# A nanobody against a putative secreted protein from Actinomycetes

Target sequence: MAKPVRARRLTEDEGRRLLNYVRRGKQGTIRMRRAMITLASSSGTPAPSIARLVAADPDTVRDVIHDFNARGLAALGPS

Starting nanobody (VHH): QVQLVESGGGLVQAGGSLRLSCAASRSISSYSIMGWYRQAPGKQRELVADIFGTRLTVYADSVKGRFTIARDNAKNTAYLQMNSLKPEDTAVYYCNALQLSPDNPELWGQGTQVTVSS

This is the structural model for those sequences.
Amino acid sequence: MAKPVRARRLTEDEGRRLLNYVRRGKQGTIRMRRAMITLASSSGTPAPSIARLVAADPDTVRDVIHDFNARGLAALGPS
Amino acid sequence: QVQLVESGGGLVQAGGSLRLSCAASRSISSYSIMGWYRQAPGKQRELVADIFGTRLTVYADSVKGRFTIARDNAKNTAYLQMNSLKPEDTAVYYCNALQLSPDNPELWGQGTQVTVSS
């Protein structure tokens, strides 16, 4: 059974930037989807539910969350 | 289909307060992000405040410390408390709601006028 994974608590700046990526990003971009995953996880939504929400593989969702926890906003990539 | 209706706008003296409400026609729990935008004549529409869930808030620098966004999912309503109003805050204020989904569908209200006179 896979361990639950969750994004850590966001700083105010991280929250602002993630919301901006979702608001200003083009639909379907990798950065927008990663921002959506990170925001949803930080609010307590479990990875399987996030995968359904964004129509992605659950392993992809968990990888995004792990990468964010390791590298912060750098994990969303340059674009 | 969910519709957003703003209310609470009007004319107010500088230094005064207003509370804007954004009532949704049905549940807004699936709209993870709600926000307020404003547009003054001849200017681009600008973000005033965003709220993700009930706790993560973001404000434009020009309103930080004076405005507070909140949402009440039980009442299907978002609020913008505006204190210490300035003539520069005069604009049409729009409510906005956004789902976290592949389509990222976005809802807009029709707007409510706020006029701040000195």
């Amino acid at each position: 059974m896979a361990k639950p994974v969750r994004a850590r608590r966001l700083t105010e700046d991280e929250g602002r930037r993630l919301l901006n990526y979702v608001r200003r990003g083009k639909q379907g971009t990798i950065r927008m989807r990663r921002a959506m995953i990170t925001l949803a996880s930080s609010s307590g939504t479990p990875a399987p539910s996030i995968a359904r929400l964004v129509a992605a593989d659950p392993d992809t969702v968990r990888d995004v969350i792990h990468d964010f926890n390791a590298r912060g906003l750098a994990a969303l990539g340059p674009s | 289909q969910v519709q957003l209706v703003e209310s609470g706008g009007g004319l107010v003296q500088a230094g005064g307060s207003l509370r804007l409400s954004c009532a949704a026609s049905r549940s807004i729990s699936s709209y993870s992000i709600m926000g307020w935008y404003r547009q003054a004549p001849g200017k681009q529409r600008e973000l005033v405040a965003d709220i993700f869930g009930t706790r993560l808030t973001v404000y434009a620098d020009s309103v930080k410390g004076r405005f507070t966004i909140a949402r009440d999912n039980a009442k299907n309503t978002a609020y913008l408390q505006m204190n210490s109003l300035k003539p520069e805050d005069t604009a049409v204020y729009y409510c906005n709601a956004l789902q976290l989904s592949p389509d990222n569908p976005e809802l807009w209200g029709q707007g409510t006028q706020v006029t701040v006179s000195s």

The site on this putative secreted protein was mostly helical. The target's Arg23 formed salt bridges with the binder's Asp50 and Glu106 and hydrogen bonds with the binder's Tyr37 and Asn96. Nearby, the three binding loops, CDR1 to CDR3, covered a nonpolar surface that included target Leu19, Val22, Met36, Leu39 and Val54.

All structures were model-generated, and the effects on binding were predicted from them rather than measured. Numbering runs sequentially along each chain and follows no antibody scheme. Each trial made one or more swaps in the running best, initially the starting nanobody.

## The Arg23 site and CDR1

Trial 1, D50W, replaced an aspartate that lay against target Arg23 and paired with its charge. The variant was a far poorer predicted binder and could not be placed reliably on the target. Tryptophan removed the negative charge and added a large ring, and either could have disrupted the site.

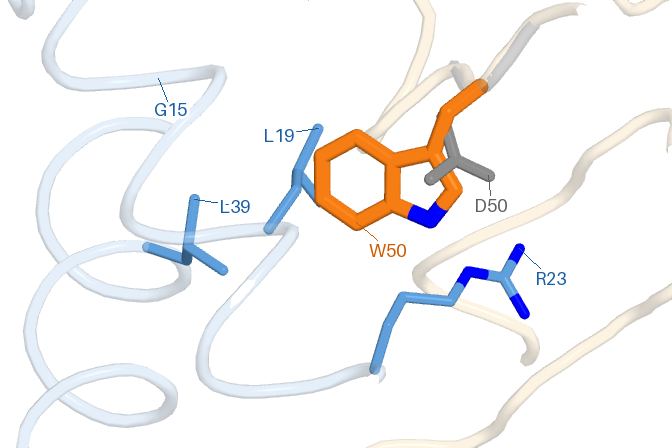
D50W laid onto the earlier pose, with the old side chain gray, the new one orange, and target Gly15, Leu19, Arg23 and Leu39 blue. In every panel, a dashed line is a polar contact in that particular model; the text counts only contacts that most of the models share.

Trial 2, S32N, changed a CDR1 serine that had no consistent contact with the target. It gave a better predicted binder, which became the running best. Asn32 had no regular partner either, but binder Tyr31 now met target Thr45 and Leu53, and binder Leu98 met target Val22. The benefit may have come indirectly, through loop positioning.

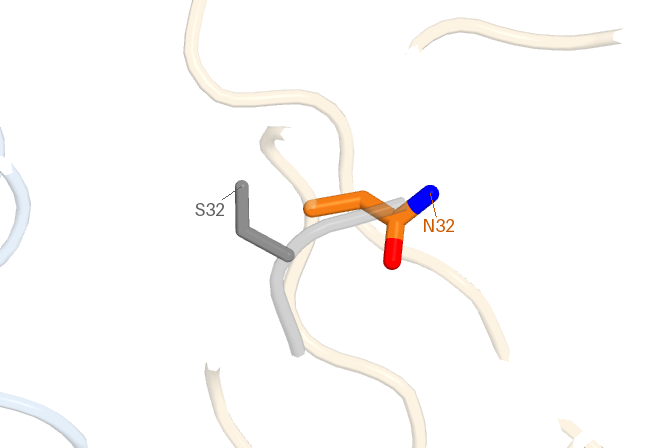
S32N, with no target residue near enough to be drawn.

## CDR3 and the CDR2 flank

Trial 3 combined L56S/S101V/N104S. Leu56 had rested on target Gly15 and Leu19, while Ser101 grazed target Met36 and Leu53, and Asn104 grazed target Met32 and Met36. The set was computed to be unfavorable. The binder shifted: Val101 settled against target Leu53, but Ser56 only brushed target Ser42, and Ser104 had no lasting contact. Losing leucine's nonpolar surface was one possible cause.

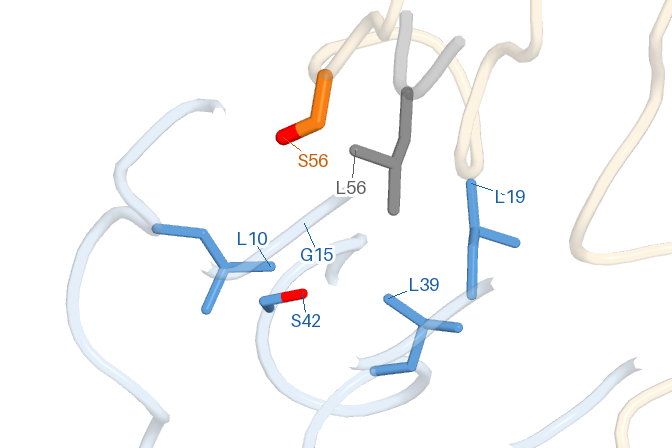
L56S beside target Leu10, Gly15, Leu19, Leu39 and Ser42.

In trial 4, Q99K put a positive charge where glutamine had made no steady contact. The result was a poorer predicted binder. Lys99 also stayed clear of the target. Binder Leu100 gained target Val22 and Ala40, but binder Tyr31 lost its contacts and binder Ile33 left target Val22, suggesting an indirect effect on the loops.

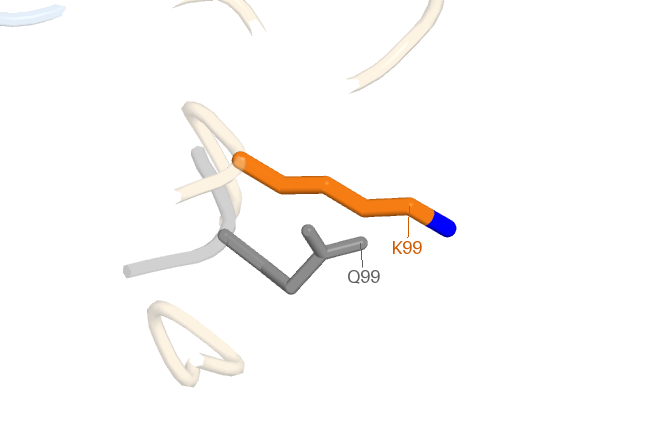
Q99K, with no target residue within drawing distance.

Trial 5 made S101P/P102Y/E106D in CDR3. Beside the lightly engaged Ser101, Pro102 had lain on target Val54, and Glu106 had paired with target Arg23. These swaps were computed to be unfavorable. Pro101 met target Leu53, Tyr102 moved to target Met36, and Asp106 kept the salt bridge. The same CDR1 contacts disappeared as in trial 4, but no single swap could be blamed.

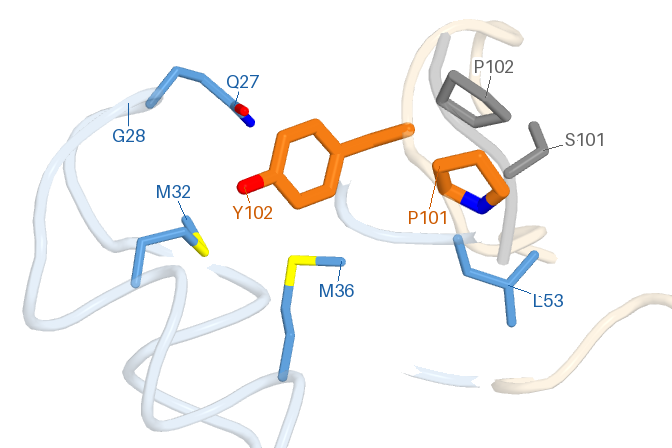
P102Y and S101P, with the old binder laid onto the new pose, near target Gln27, Met32, Met36 and Leu53.

Trial 6, V58H/S101M, changed Ser101 along with a CDR2 valine that sat against target Arg16 and Leu19. This was a far poorer predicted binder, with no dependable pose. Either larger side chain might have crowded the interface, and this trial could not separate them.

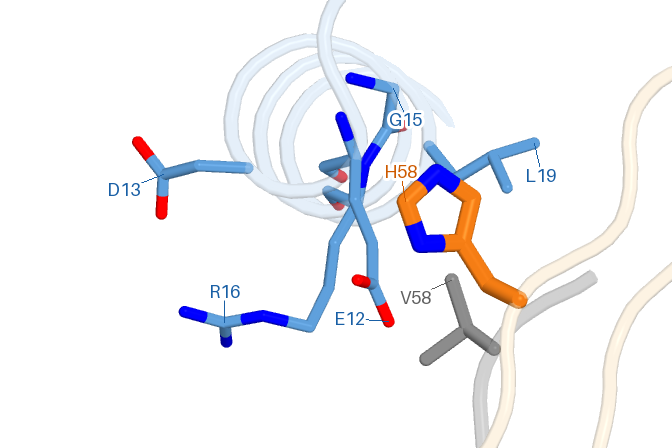
V58H near target Glu12, Gly15, Arg16 and Leu19.

Trial 7 made P102A alone, removing the proline ring that touched target Val54. The swap was computed to be unfavorable. Ala102 formed a backbone-to-backbone hydrogen bond with target Leu53, plausibly using the amide hydrogen that proline lacks. However, binder Tyr31 lost its contacts and binder Leu56 left target Leu19, which may have outweighed the new bond.

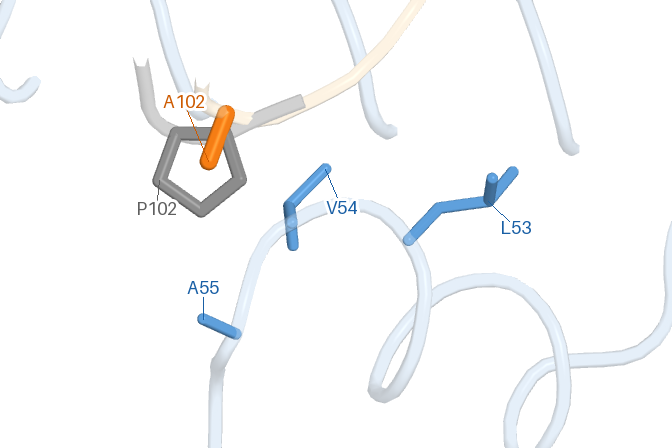
P102A beside target Leu53, Val54 and Ala55.

Trial 8 isolated V58H, at the valine touching target Arg16 and Leu19. The variant was a far poorer predicted binder, so this swap could account for trial 6 by itself. His58 kept Arg16 but lost Leu19. A polar ring probably fitted this helix face less well than a compact, nonpolar branch.

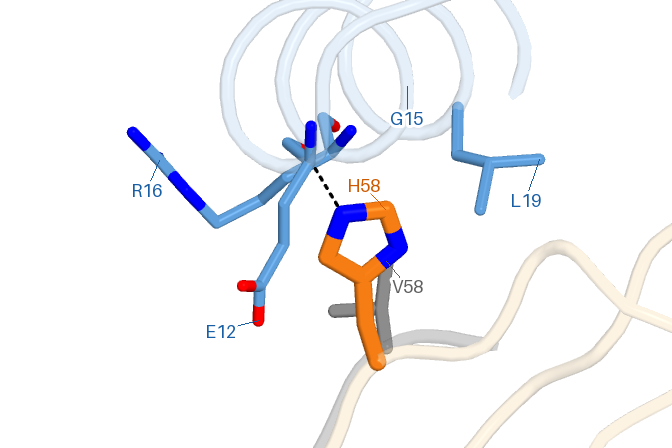
V58H with target Glu12, Gly15, Arg16 and Leu19.

## The base of CDR3

Trial 9 introduced N96Y/L98W. Asn96 had hydrogen-bonded to target Arg23, and Leu98 had lain against target Val22 and Arg23. The pair was computed to be strongly unfavorable, and no reliable pose emerged. Two large aromatic groups may have overfilled the space around the arginine.

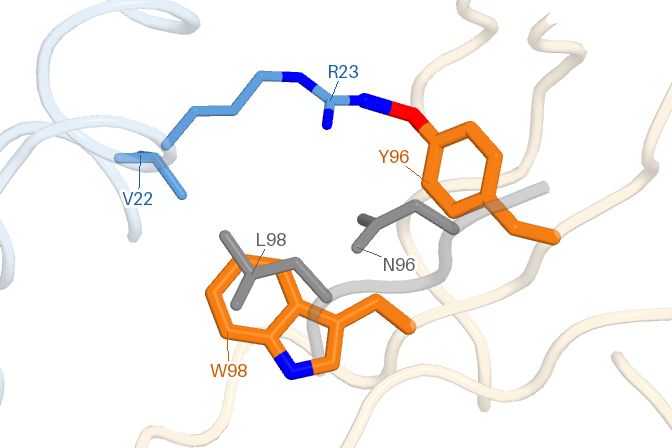
N96Y and L98W beside target Val22 and Arg23.

Trial 10, N96K/L98F, replaced the same two neighbors of target Arg23. It produced a far poorer predicted binder whose placement was uncertain. Lysine put a positive charge where a hydrogen-bond partner of the arginine had been, making repulsion a plausible cause.

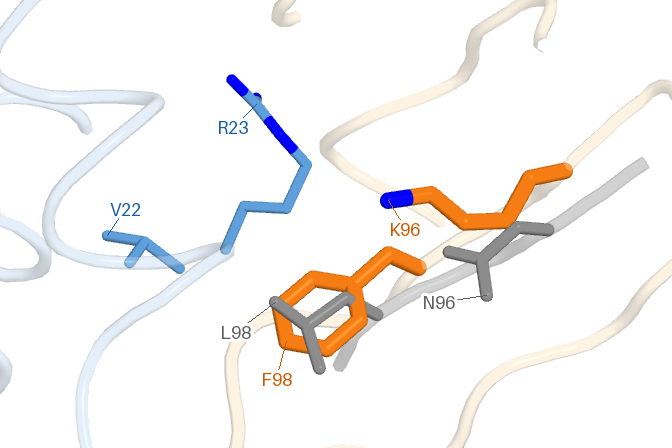
N96K and L98F beside target Val22 and Arg23.

Trial 11 made only L98F, at the leucine against target Val22 and Arg23. It was computed to be unfavorable, though less severely, implying that Lys96 had added to the previous loss. Phe98 kept both partners, but the CDR1 contacts lost in trial 4 vanished again. The rigid ring may have altered how the neighboring loop sat.

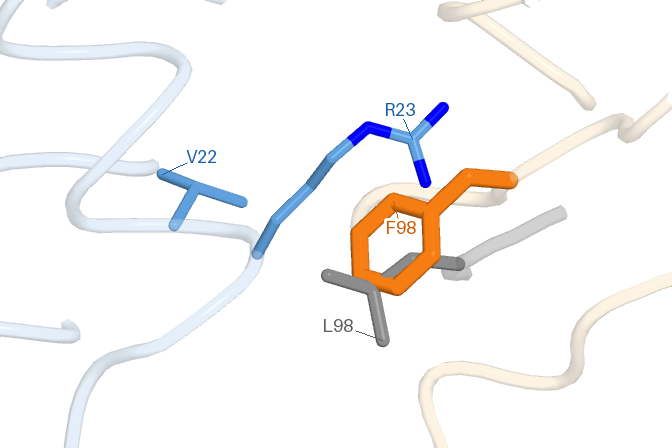
L98F against target Val22 and Arg23.

## The nonpolar surface under CDR2 and CDR3

Trial 12 combined F52L/P102A/N104L. Phe52 had covered target Leu39, Ala40 and Ser43, Pro102 had touched target Val54, and Asn104 had skimmed target Met32 and Met36. The variant was a far better predicted binder and became the running best.

Leu52 retained target Leu39 and Ser43, Ala102 touched target Val54 while bonding to the backbone of target Leu53, and Leu104 lay against target Gln27 and Met36. Elsewhere, binder Asn32 gained a hydrogen bond to target Ser43, and binder Leu56 and Leu100 reached target Leu10 and Leu39, respectively.

A closer nonpolar fit probably helped, though no swap could be credited alone. P102A had been unfavorable by itself, so its companions either changed its effect or outweighed it. Binder Tyr31 lost its contacts here too, and binder Ile33 left target Val22, so those losses could not fully explain the earlier setbacks.

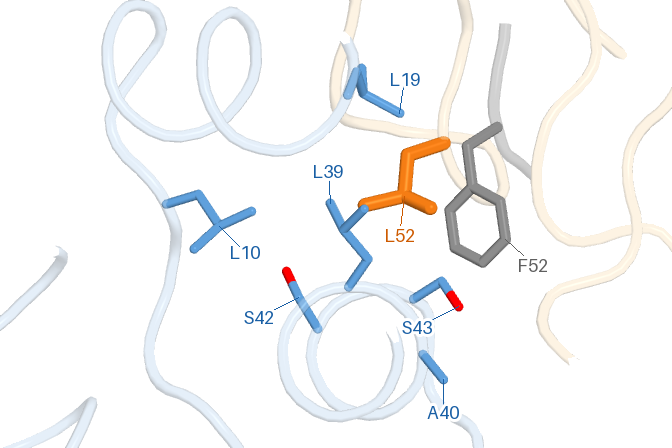
F52L among target Leu10, Leu19, Leu39, Ala40, Ser42 and Ser43.

Trial 13 applied V58H to the new running best, where valine still touched target Arg16 and Leu19. It was computed to be strongly unfavorable and left no trustworthy pose. The preference for valine over histidine thus held in both backgrounds, pointing to a local mismatch.

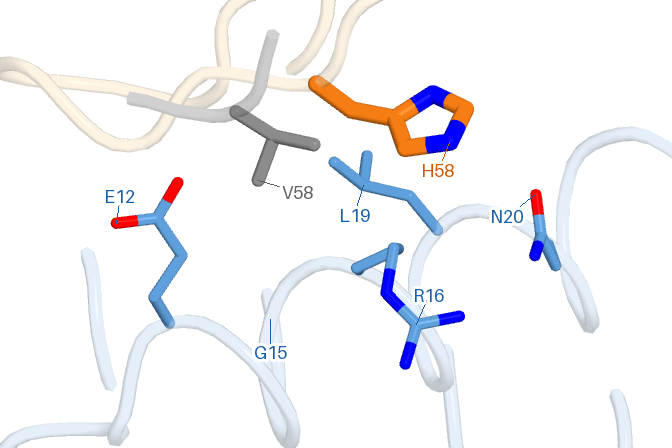
V58H near target Glu12, Arg16, Leu19 and Asn20.

Trial 14 made A102I/L104M, replacing the alanine beside target Leu53 and Val54 and the leucine on target Gln27 and Met36. The result was a better predicted binder, and both swaps were carried forward. Ile102 preserved the backbone bond and the Val54 contact. Met104 touched target Val22 and Met36, while binder Leu100 gave up Met36. Isoleucine's larger surface or methionine's flexible reach may have improved the fit.

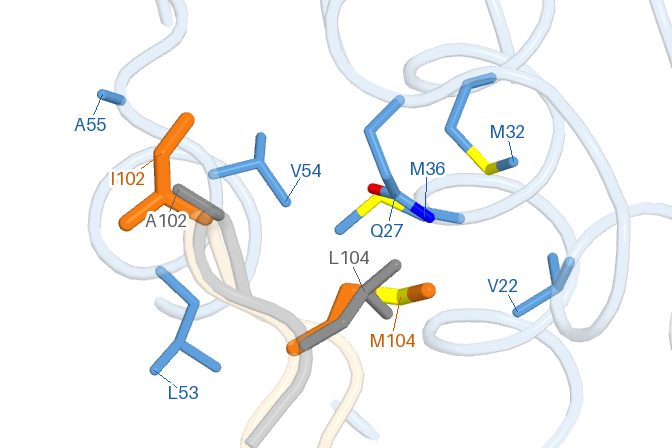
A102I and L104M with target Val22, Gln27, Met36, Leu53 and Val54.

## Around target Leu19, Arg23 and Leu53

Trial 15, G35P/T57I, altered two marginal contacts, Gly35 with target Arg23 and Thr57 with target Glu12. The pair was computed to be strongly unfavorable. Both contacts stayed marginal, but binder Tyr37 no longer lay against target Arg23, and binder Val58 lost target Leu19. Proline may have distorted the supporting strand, although its effect was not isolated.

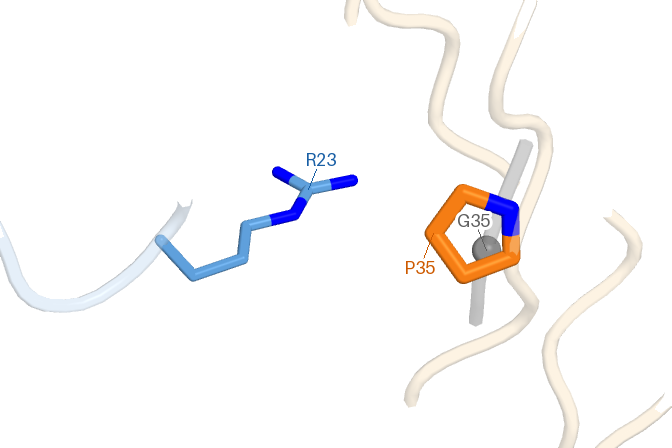
G35P beside target Arg23.

Trial 16 combined I33P/T57E/M104F. Ile33 had touched target Leu19, Thr57 had brushed target Glu12, and Met104 had spanned target Val22 and Met36. A far poorer predicted binder resulted. Pro33 kept Leu19, but Phe104 found no stable partner, binder Asn32 lost a hydrogen bond to target Thr45, and binder Leu52 left target Ser43. Those losses may have been compounded by placing Glu57 near the like-charged target Glu12.

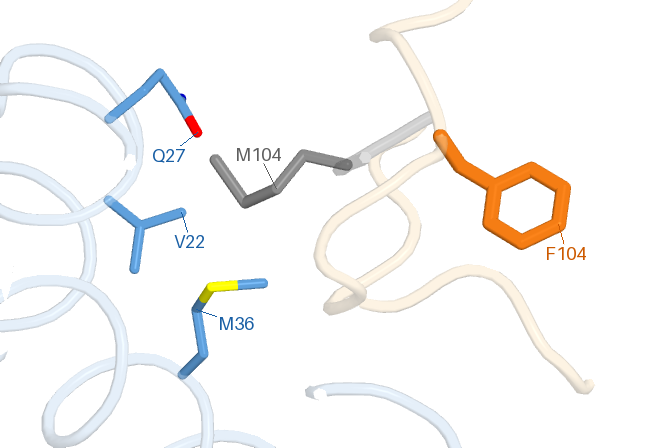
M104F near target Val22, Gln27 and Met36.

In trial 17, D50Y/S101W/M104W replaced the aspartate paired with target Arg23, the serine now resting on target Leu53, and the methionine on target Val22 and Met36. The set was computed to be strongly unfavorable, with no well-defined pose. As in trial 1, lost charge and added bulk were both plausible causes.

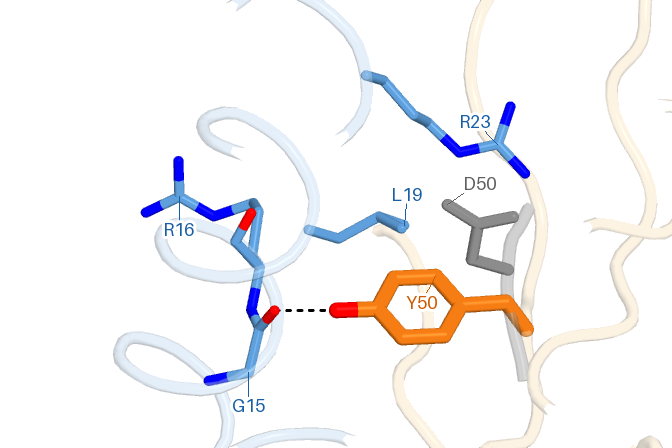
D50Y with target Gly15, Arg16, Leu19 and Arg23.

Trial 18, D50F/L100S, changed that same aspartate and a leucine covering target Leu39 and Ala40. The variant was a far poorer predicted binder and could not be positioned with confidence. Phenylalanine cannot form a salt bridge and serine offers little nonpolar surface, so two parts of the interface may have suffered together.

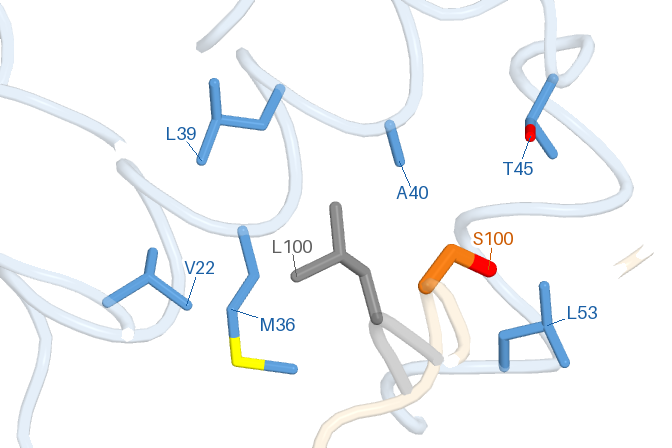
L100S laid onto the earlier pose, near target Val22, Met36, Leu39 and Ala40.

Trial 19, I33S/S101G, shortened the side chains touching target Leu19 and Leu53, respectively. It was computed to be strongly unfavorable. Ser33 hydrogen-bonded to target Arg23, and Gly101 only skimmed target Met36, Leu53 and Val54. New contacts formed with target Glu12, but binder Asn32 lost its bonds to target Ser43 and Thr45. The new interactions apparently did not make up for those bonds and the lost packing.

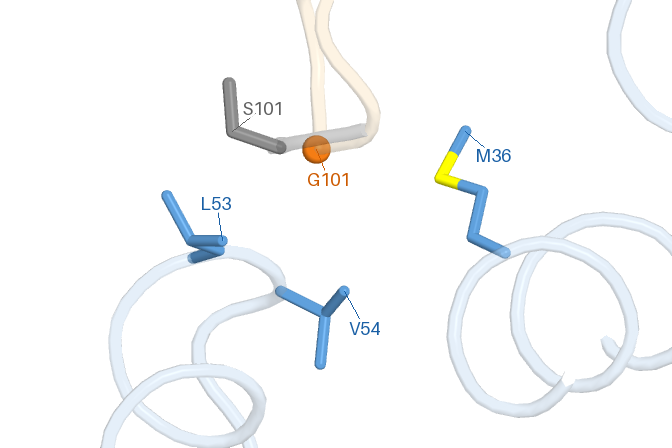
S101G beside target Met36, Leu53 and Val54.

## The whole interface

The best design overall came from trial 14 and carried S32N/F52L/P102I/N104M. It was a far better predicted binder than the starting nanobody, with a confidently modelled interface.

Its sequence: QVQLVESGGGLVQAGGSLRLSCAASRSISSYNIMGWYRQAPGKQRELVADILGTRLTVYADSVKGRFTIARDNAKNTAYLQMNSLKPEDTAVYYCNALQLSIDMPELWGQGTQVTVSS

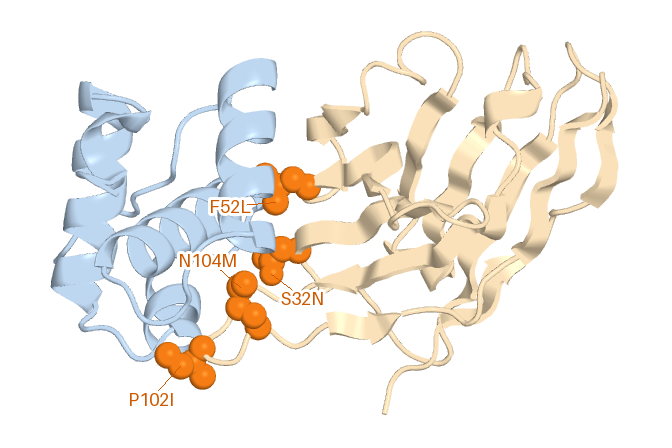
The final complex, with the target pale blue, the binder pale orange, and side chains that differ from the start as orange spheres.

The predictions favored keeping a polar cradle around target Arg23, with acidic side chains at binder positions 50 and 106 and hydrogen-bond partners in Tyr37 and Asn96. Around it they favored aliphatic side chains: binder Ile33 and Val58 on target Leu19, binder Leu52 and Leu100 on target Leu39, and a flexible Met104 across target Val22 and Met36. At the edges, the favored design used Asn32 to hydrogen-bond with target Ser43 and Thr45, and Ile102 to cover target Val54 while bonding to the backbone of target Leu53.

Single swaps argued against tryptophan at binder position 50, histidine at 58, phenylalanine at 98 and lysine at 99. Combined swaps argued, less specifically, against other aromatics at 50, aromatics at 96 or 104, lysine at 96, proline at 33 or 35, and serine in place of the nonpolar residues at 33, 56 or 100. Overall, the predictions favored moderately sized nonpolar side chains around an undisturbed arginine site, and an extra hydrogen bond was not enough when the surrounding fit suffered.